# Editing a minibinder against the OCT domain of Obg

The target was the OCT domain of the GTPase Obg from *Rubrobacter xylanophilus*.

Target sequence: VFRPSWRGLRVERENGAYVVSGREVERLALKTDWDNPEGVEHFQRELERRGVMGALRRAGAGEGDEVRIGDVSFEFR

Starting binder: MNLNNQEAIELLERLARKYFAEAAILRRIRRALHRQYEAGGYTDPAAAVRLRELLRASTRAQEAALEAFRELKRHRAQQ

Here is the predicted structure of the unmutated complex.
Amino acid sequence: VFRPSWRGLRVERENGAYVVSGREVERLALKTDWDNPEGVEHFQRELERRGVMGALRRAGAGEGDEVRIGDVSFEFR
Amino acid sequence: MNLNNQEAIELLERLARKYFAEAAILRRIRRALHRQYEAGGYTDPAAAVRLRELLRASTRAQEAALEAFRELKRHRAQQ
Repeated sequence: VFRPSWRGLRVERENGAYVVSGREVERLALKTDWDNPEGVEHFQRELERRGVMGALRRAGAGEGDEVRIGDVSFEFR
Repeated sequence: MNLNNQEAIELLERLARKYFAEAAILRRIRRALHRQYEAGGYTDPAAAVRLRELLRASTRAQEAALEAFRELKRHRAQQ
């Protein structure tokens, strides 16, 4: 079953990074156990299922660009 | 390398732990430097370069950890 995008999801450029904000995506980043591979894998799947990666592409993100969600940063791939 | 399934599991567990620890350390270092860069008004070009390098390194370590973890899951499913 396809899940809809989170309401209030925003992607903005800030100081050379793509900053992703929204209540749900920020809460997911906070609750993810970054020392647990199952948690990190779940985080990645949720970003894709909820349209975050698509929103980043539409905002212009390409390979190597910084993405920031709360206190977490990674390269867009 | 011709490892039996249990030997492969033990190797993959070590690799995943190693890369997860590396990624976590690099993220902590990057976070601290980013706070300093931010407090300095985003003006230090050496810090900007170092932050990009840390981001790339932490991302690569995380990817390696997840690849090892996915392979580990495949081997465990064979038992």

All structures and binding effects described here were predicted by computation, and none was measured in an experiment.

## T59Y

T59Y was expected to reduce affinity sharply relative to the starting design, which remained the template, the running best on which variants were built. In binder helix 2, T59 had rested against target E75 and hydrogen-bonded to its backbone. With tyrosine, the complex could not be modelled reliably, suggesting that a large ring did not fit so near the target strand.

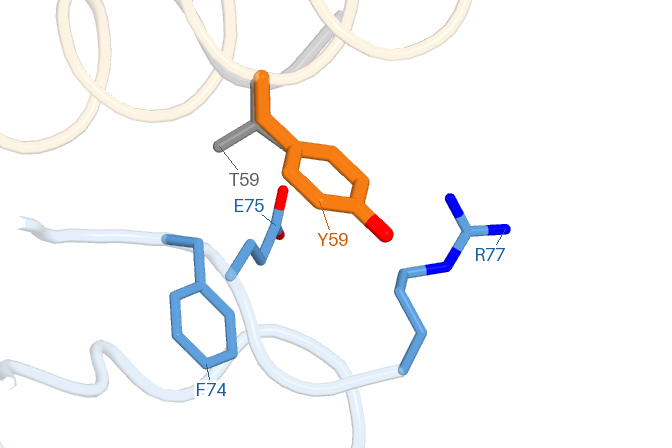
T59Y near target F74, E75 and R77, with the old side chain gray, the new one orange and target residues blue. Only one of the repeated predictions is pictured each time, with dashes for its possible hydrogen bonds; only those that persist from model to model count as bonds in the text.

## H34E

H34E left predicted affinity about the same and was not kept. H34, in binder helix 1, had no stable target partner. Glutamate formed a salt bridge with target R68 but also approached the negative target E66, so attraction and repulsion may have cancelled.

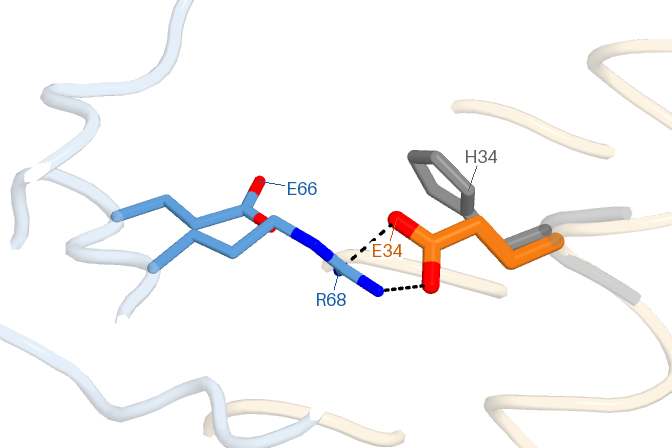
H34E beside target E66 and R68.

## F20Y/K73T

F20Y/K73T came out far behind in the prediction and was dropped. Binder F20, in helix 1, had lain against target P37 and V40, while K73, in helix 2, had paired with target E41. No dependable binding mode emerged. A hydroxyl on a nonpolar patch, the missing positive charge, or both could have been responsible.

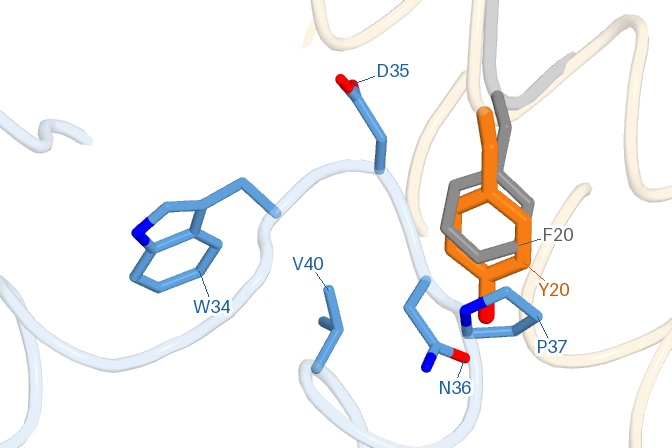
F20Y with target W34, D35, N36, P37 and V40.

## F20I/L66E

The prediction put F20I/L66E behind the template. Binder F20 and L66, one from each helix, had shared the hydrophobic surface of target P37 and V40. Burying a carboxylate there would probably be costly, but the variant's placement was uncertain and isoleucine may also have contributed.

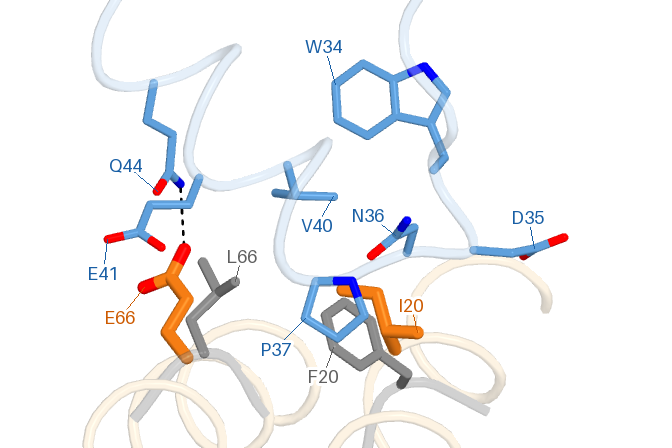
F20I/L66E around target P37, V40, E41 and Q44.

## R27L/L66I

R27L/L66I was expected to reduce affinity and was set aside. Binder R27, in helix 1, had only grazed target W34, whereas L66 had covered target P37 and V40. Isoleucine branches closer to the backbone than leucine and may have fitted less well, though no trustworthy structure showed which edit mattered.

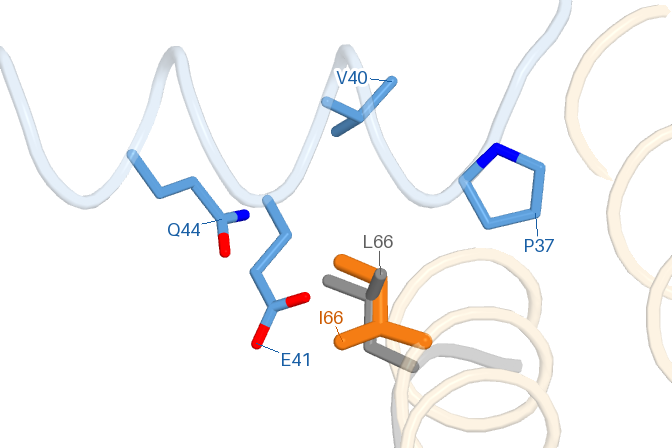
L66I facing target P37, V40, E41 and Q44.

## L55F/E63Q

With L55F/E63Q, predicted affinity fell, and the template stood. In binder helix 2, L55 had nestled among target E66, S73, F74 and E75, and E63 had made a salt bridge with target R77. The variant had no well-defined position on the target, leaving crowding by the ring and loss of charge as possible causes.

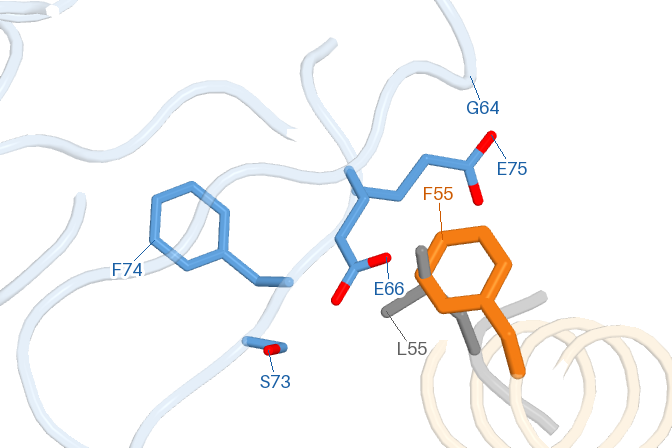
L55F among target G64, E66, S73, F74 and E75.

## A48R/F69Y

A48R/F69Y came out roughly level in the prediction and was not adopted. Binder position 48, in helix 2, made no lasting target contact with either side chain. Further along that helix, Y69 preserved the packing against target P37 and E38 and added a hydrogen bond to E38, with no evident net benefit.

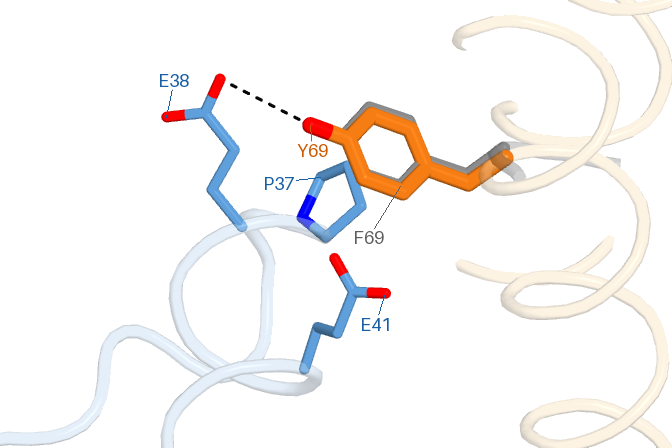
F69Y next to target P37, E38 and E41.

## R60D

R60D was expected to enhance affinity greatly, and this variant became the template. R60, in binder helix 2, had lacked a steady partner, whereas aspartate formed a salt bridge with target R77. Reversing the charge probably turned a position ill-suited to the nearby arginine into one that attracted it.

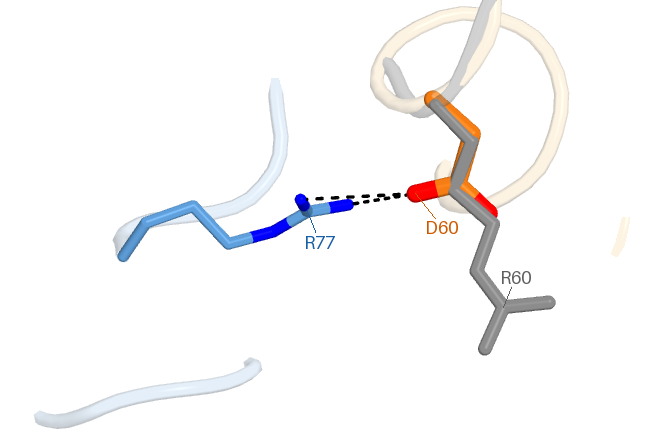
R60D beside target R77.

## T59N/F69W

T59N/F69W trailed the R60D template in the prediction and was discarded. Binder N59 retained the hydrogen bond to the backbone of target E75, but packed against target F74 and E75 where threonine had met E75 and R77. Binder W69 still lay on target P37 and E38. The shifted packing may have mattered, but neither edit was isolated.

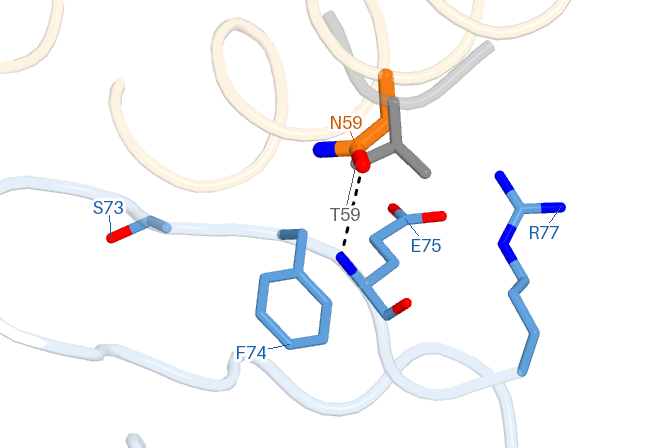
T59N alongside target S73, F74, E75 and R77.

## R56K/E63S

R56K/E63S made little difference to computed affinity, so the template was retained. In binder helix 2, K56 still touched target E75 but lost arginine's salt bridge, and S63 gave up the bridge to target R77. Binder D60 also came near the like-charged target E75. Those contacts suggested a loss and did not explain the tie.

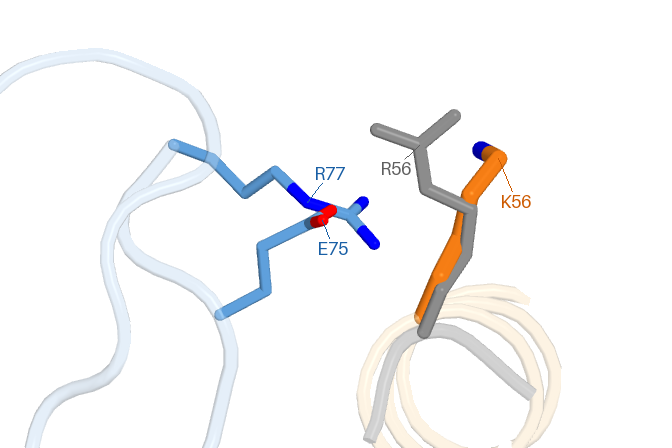
R56K with target E75 and R77.

## R27L/D60Y

For R27L/D60Y, a large drop in affinity was predicted, and neither edit was kept. Binder R27 had brushed target W34, and D60 had paired with target R77. No reliable complex was obtained. Removing the aspartate was a plausible cause, although R27L had also appeared in an earlier variant that fell behind.

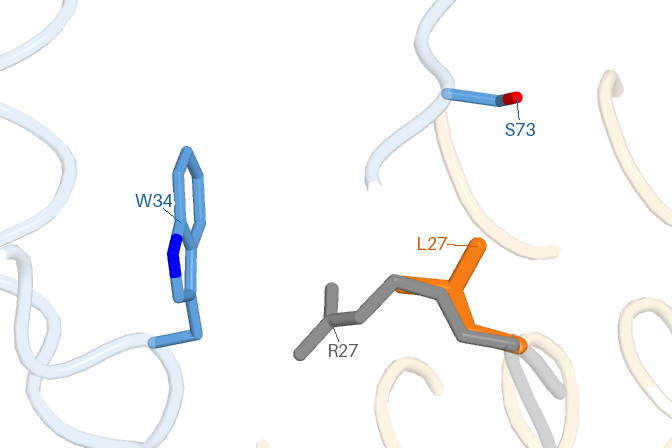
R27L near target W34 and S73.

## F20M/F69Y

F20M/F69Y came out far ahead in the prediction, and both edits joined R60D in the template. Where binder F20 had contacted target P37 and V40, M20 lay along target loop residues D35, N36 and P37. Flexible, unbranched methionine may have followed that loop better than a rigid ring. Binder Y69 added target E41 to its packing partners, while binder E63 lost its bridge to target R77. This variant alone could not apportion the gain.

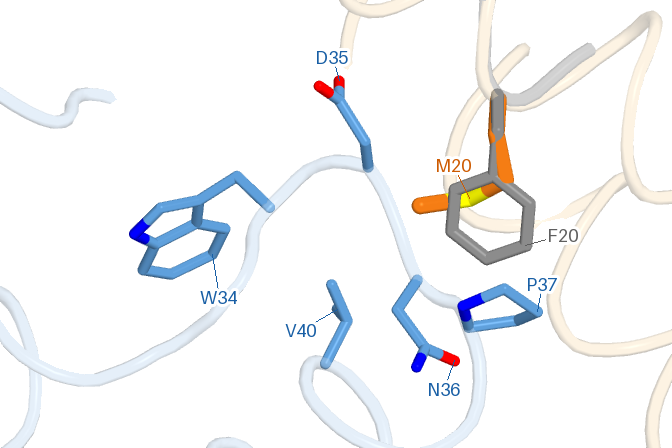
F20M with target W34, D35, N36, P37 and V40.

## Q62M/Y69N

Q62M/Y69N was expected to leave affinity essentially unchanged and was not carried forward. In binder helix 2, M62 touched target V40 as glutamine had. N69 stayed against target P37 but exchanged packing on target E38 and E41 for a hydrogen bond to E38, and binder E63 again paired with target R77. These gains and losses may have balanced.

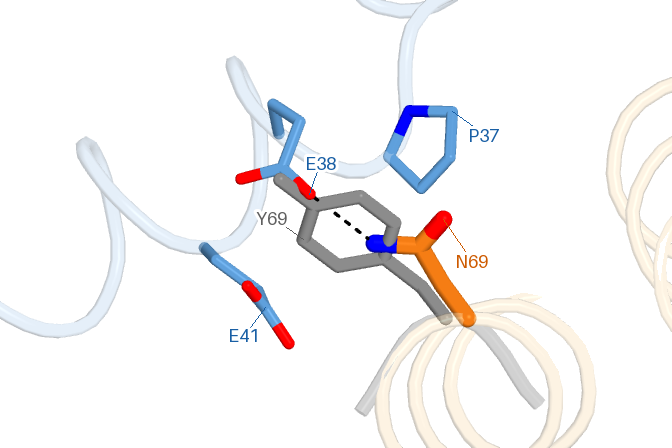
Y69N facing target P37, E38 and E41.

## D60E/R70Y

D60E/R70Y fell far behind the template in the prediction. Binder E60 kept the negative charge yet scarcely met target R77, which paired with binder E63 instead. Binder R70, in helix 2, had only skimmed target E41, and tyrosine found no steady partner. Glutamate's extra length probably spoiled the salt bridge's geometry, though R70Y could not be excluded.

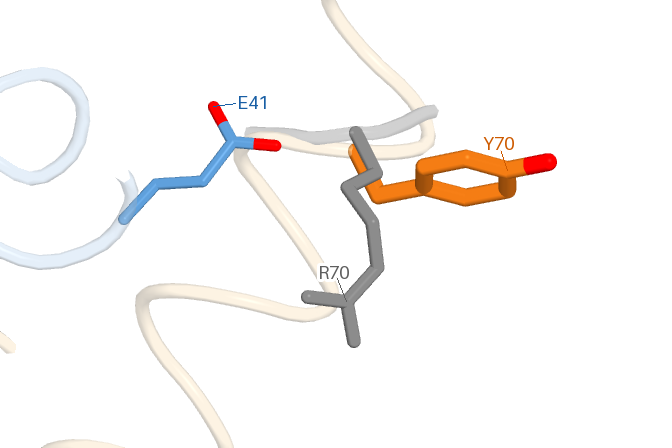
R70Y near target E41.

## Y42Q/L66F

Y42Q/L66F was expected to reduce affinity greatly and was rejected. Y42, in a binder loop, had leaned on target N15, which glutamine hardly reached. Binder F66 kept target V40 and E41 but traded P37 for Q44. Binder Y69 also lost target P37, while binder A16 gained it. The bulkier ring may have disturbed this patch, with the loop edit possibly adding to the cost.

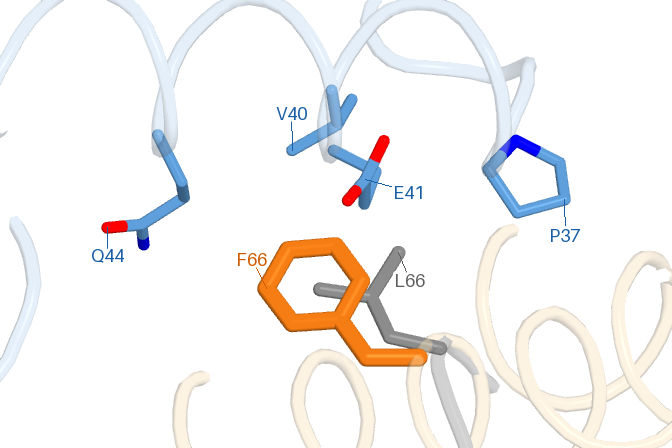
L66F among target P37, V40, E41 and Q44.

## Y69F

Y69F came out about even in the prediction, so the template kept tyrosine. Both rings packed against target P37, E38 and E41. The hydroxyl therefore seemed dispensable, which pointed to F20M as the source of the gain from F20M/F69Y.

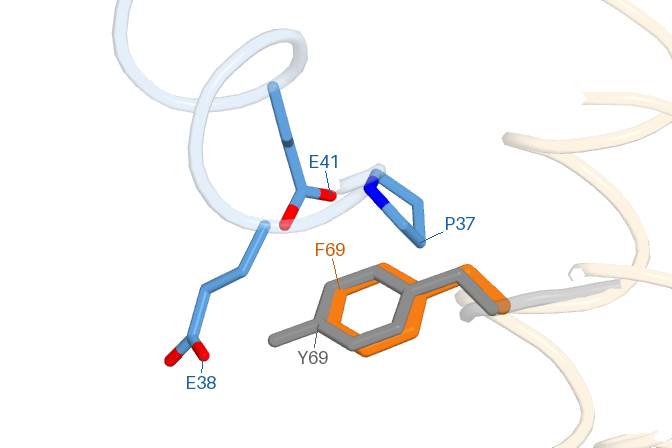
Y69F beside target P37, E38 and E41.

## T59N/D60R

T59N/D60R lowered predicted affinity and was not retained. Binder R60 lost aspartate's salt bridge to target R77. Binder N59 still hydrogen-bonded to target E75, though no longer to its backbone, and ceased packing against R77. Nearby, binder R56 let go of target E75. Either edit could have loosened the fit along this strand.

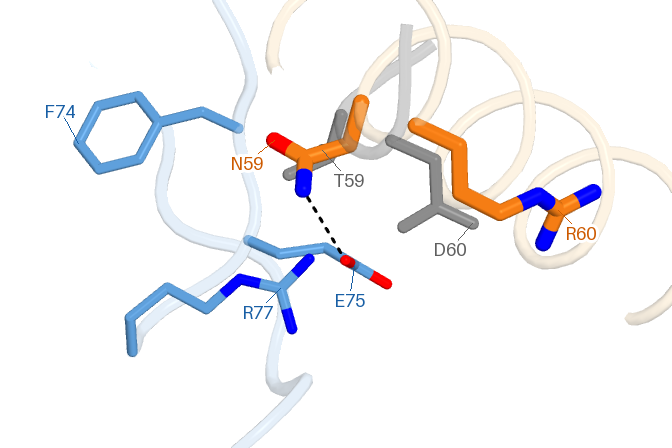
T59N/D60R with target F74, E75 and R77.

## The design with F20M/R60D/F69Y

The best design overall carried F20M/R60D/F69Y. It came out far ahead of the start in the prediction, with a confidently modelled interface.

Final sequence: MNLNNQEAIELLERLARKYMAEAAILRRIRRALHRQYEAGGYTDPAAAVRLRELLRASTDAQEAALEAYRELKRHRAQQ

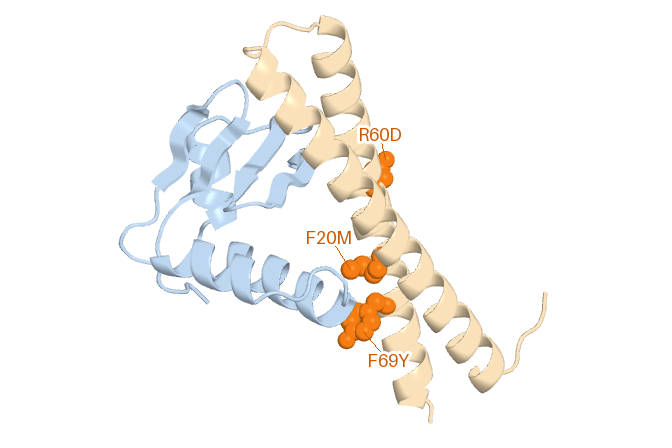
The whole complex, with the target pale blue, the binder pale orange and the F20M/R60D/F69Y side chains as orange spheres.

## What this target wanted from a binder

The predictions favored a binder that engaged two regions. Around target P37 and V40, they preferred hydrophobic side chains of a particular shape: methionine at binder position 20, following the D35 to P37 loop, and leucine at 66. Binder position 69 was more permissive, accepting tyrosine or phenylalanine and, alongside Q62M, asparagine.

From target S73 to R77, they favored a short acidic side chain, aspartate, at binder position 60 to meet R77, and a compact threonine at 59 to hydrogen-bond with the backbone of E75. Binder L55 packed beside them. Elsewhere, binder R27 hydrogen-bonded to the backbone of target W34, Y42 rested on target N15, and R30 and K73 paired with target E66 and E41, respectively, although none of these five binder residues was tested alone.

The clearest things to avoid were a bulky ring at binder position 59 and arginine at 60. Variants replacing L55 or L66, or carrying N59, E60 or Y60, also had lower predicted affinity, always with a second edit present. Extra polar contacts from binder positions 34 and 69 brought no evident benefit, so a new salt bridge or hydrogen bond was not in itself a reason to keep an edit.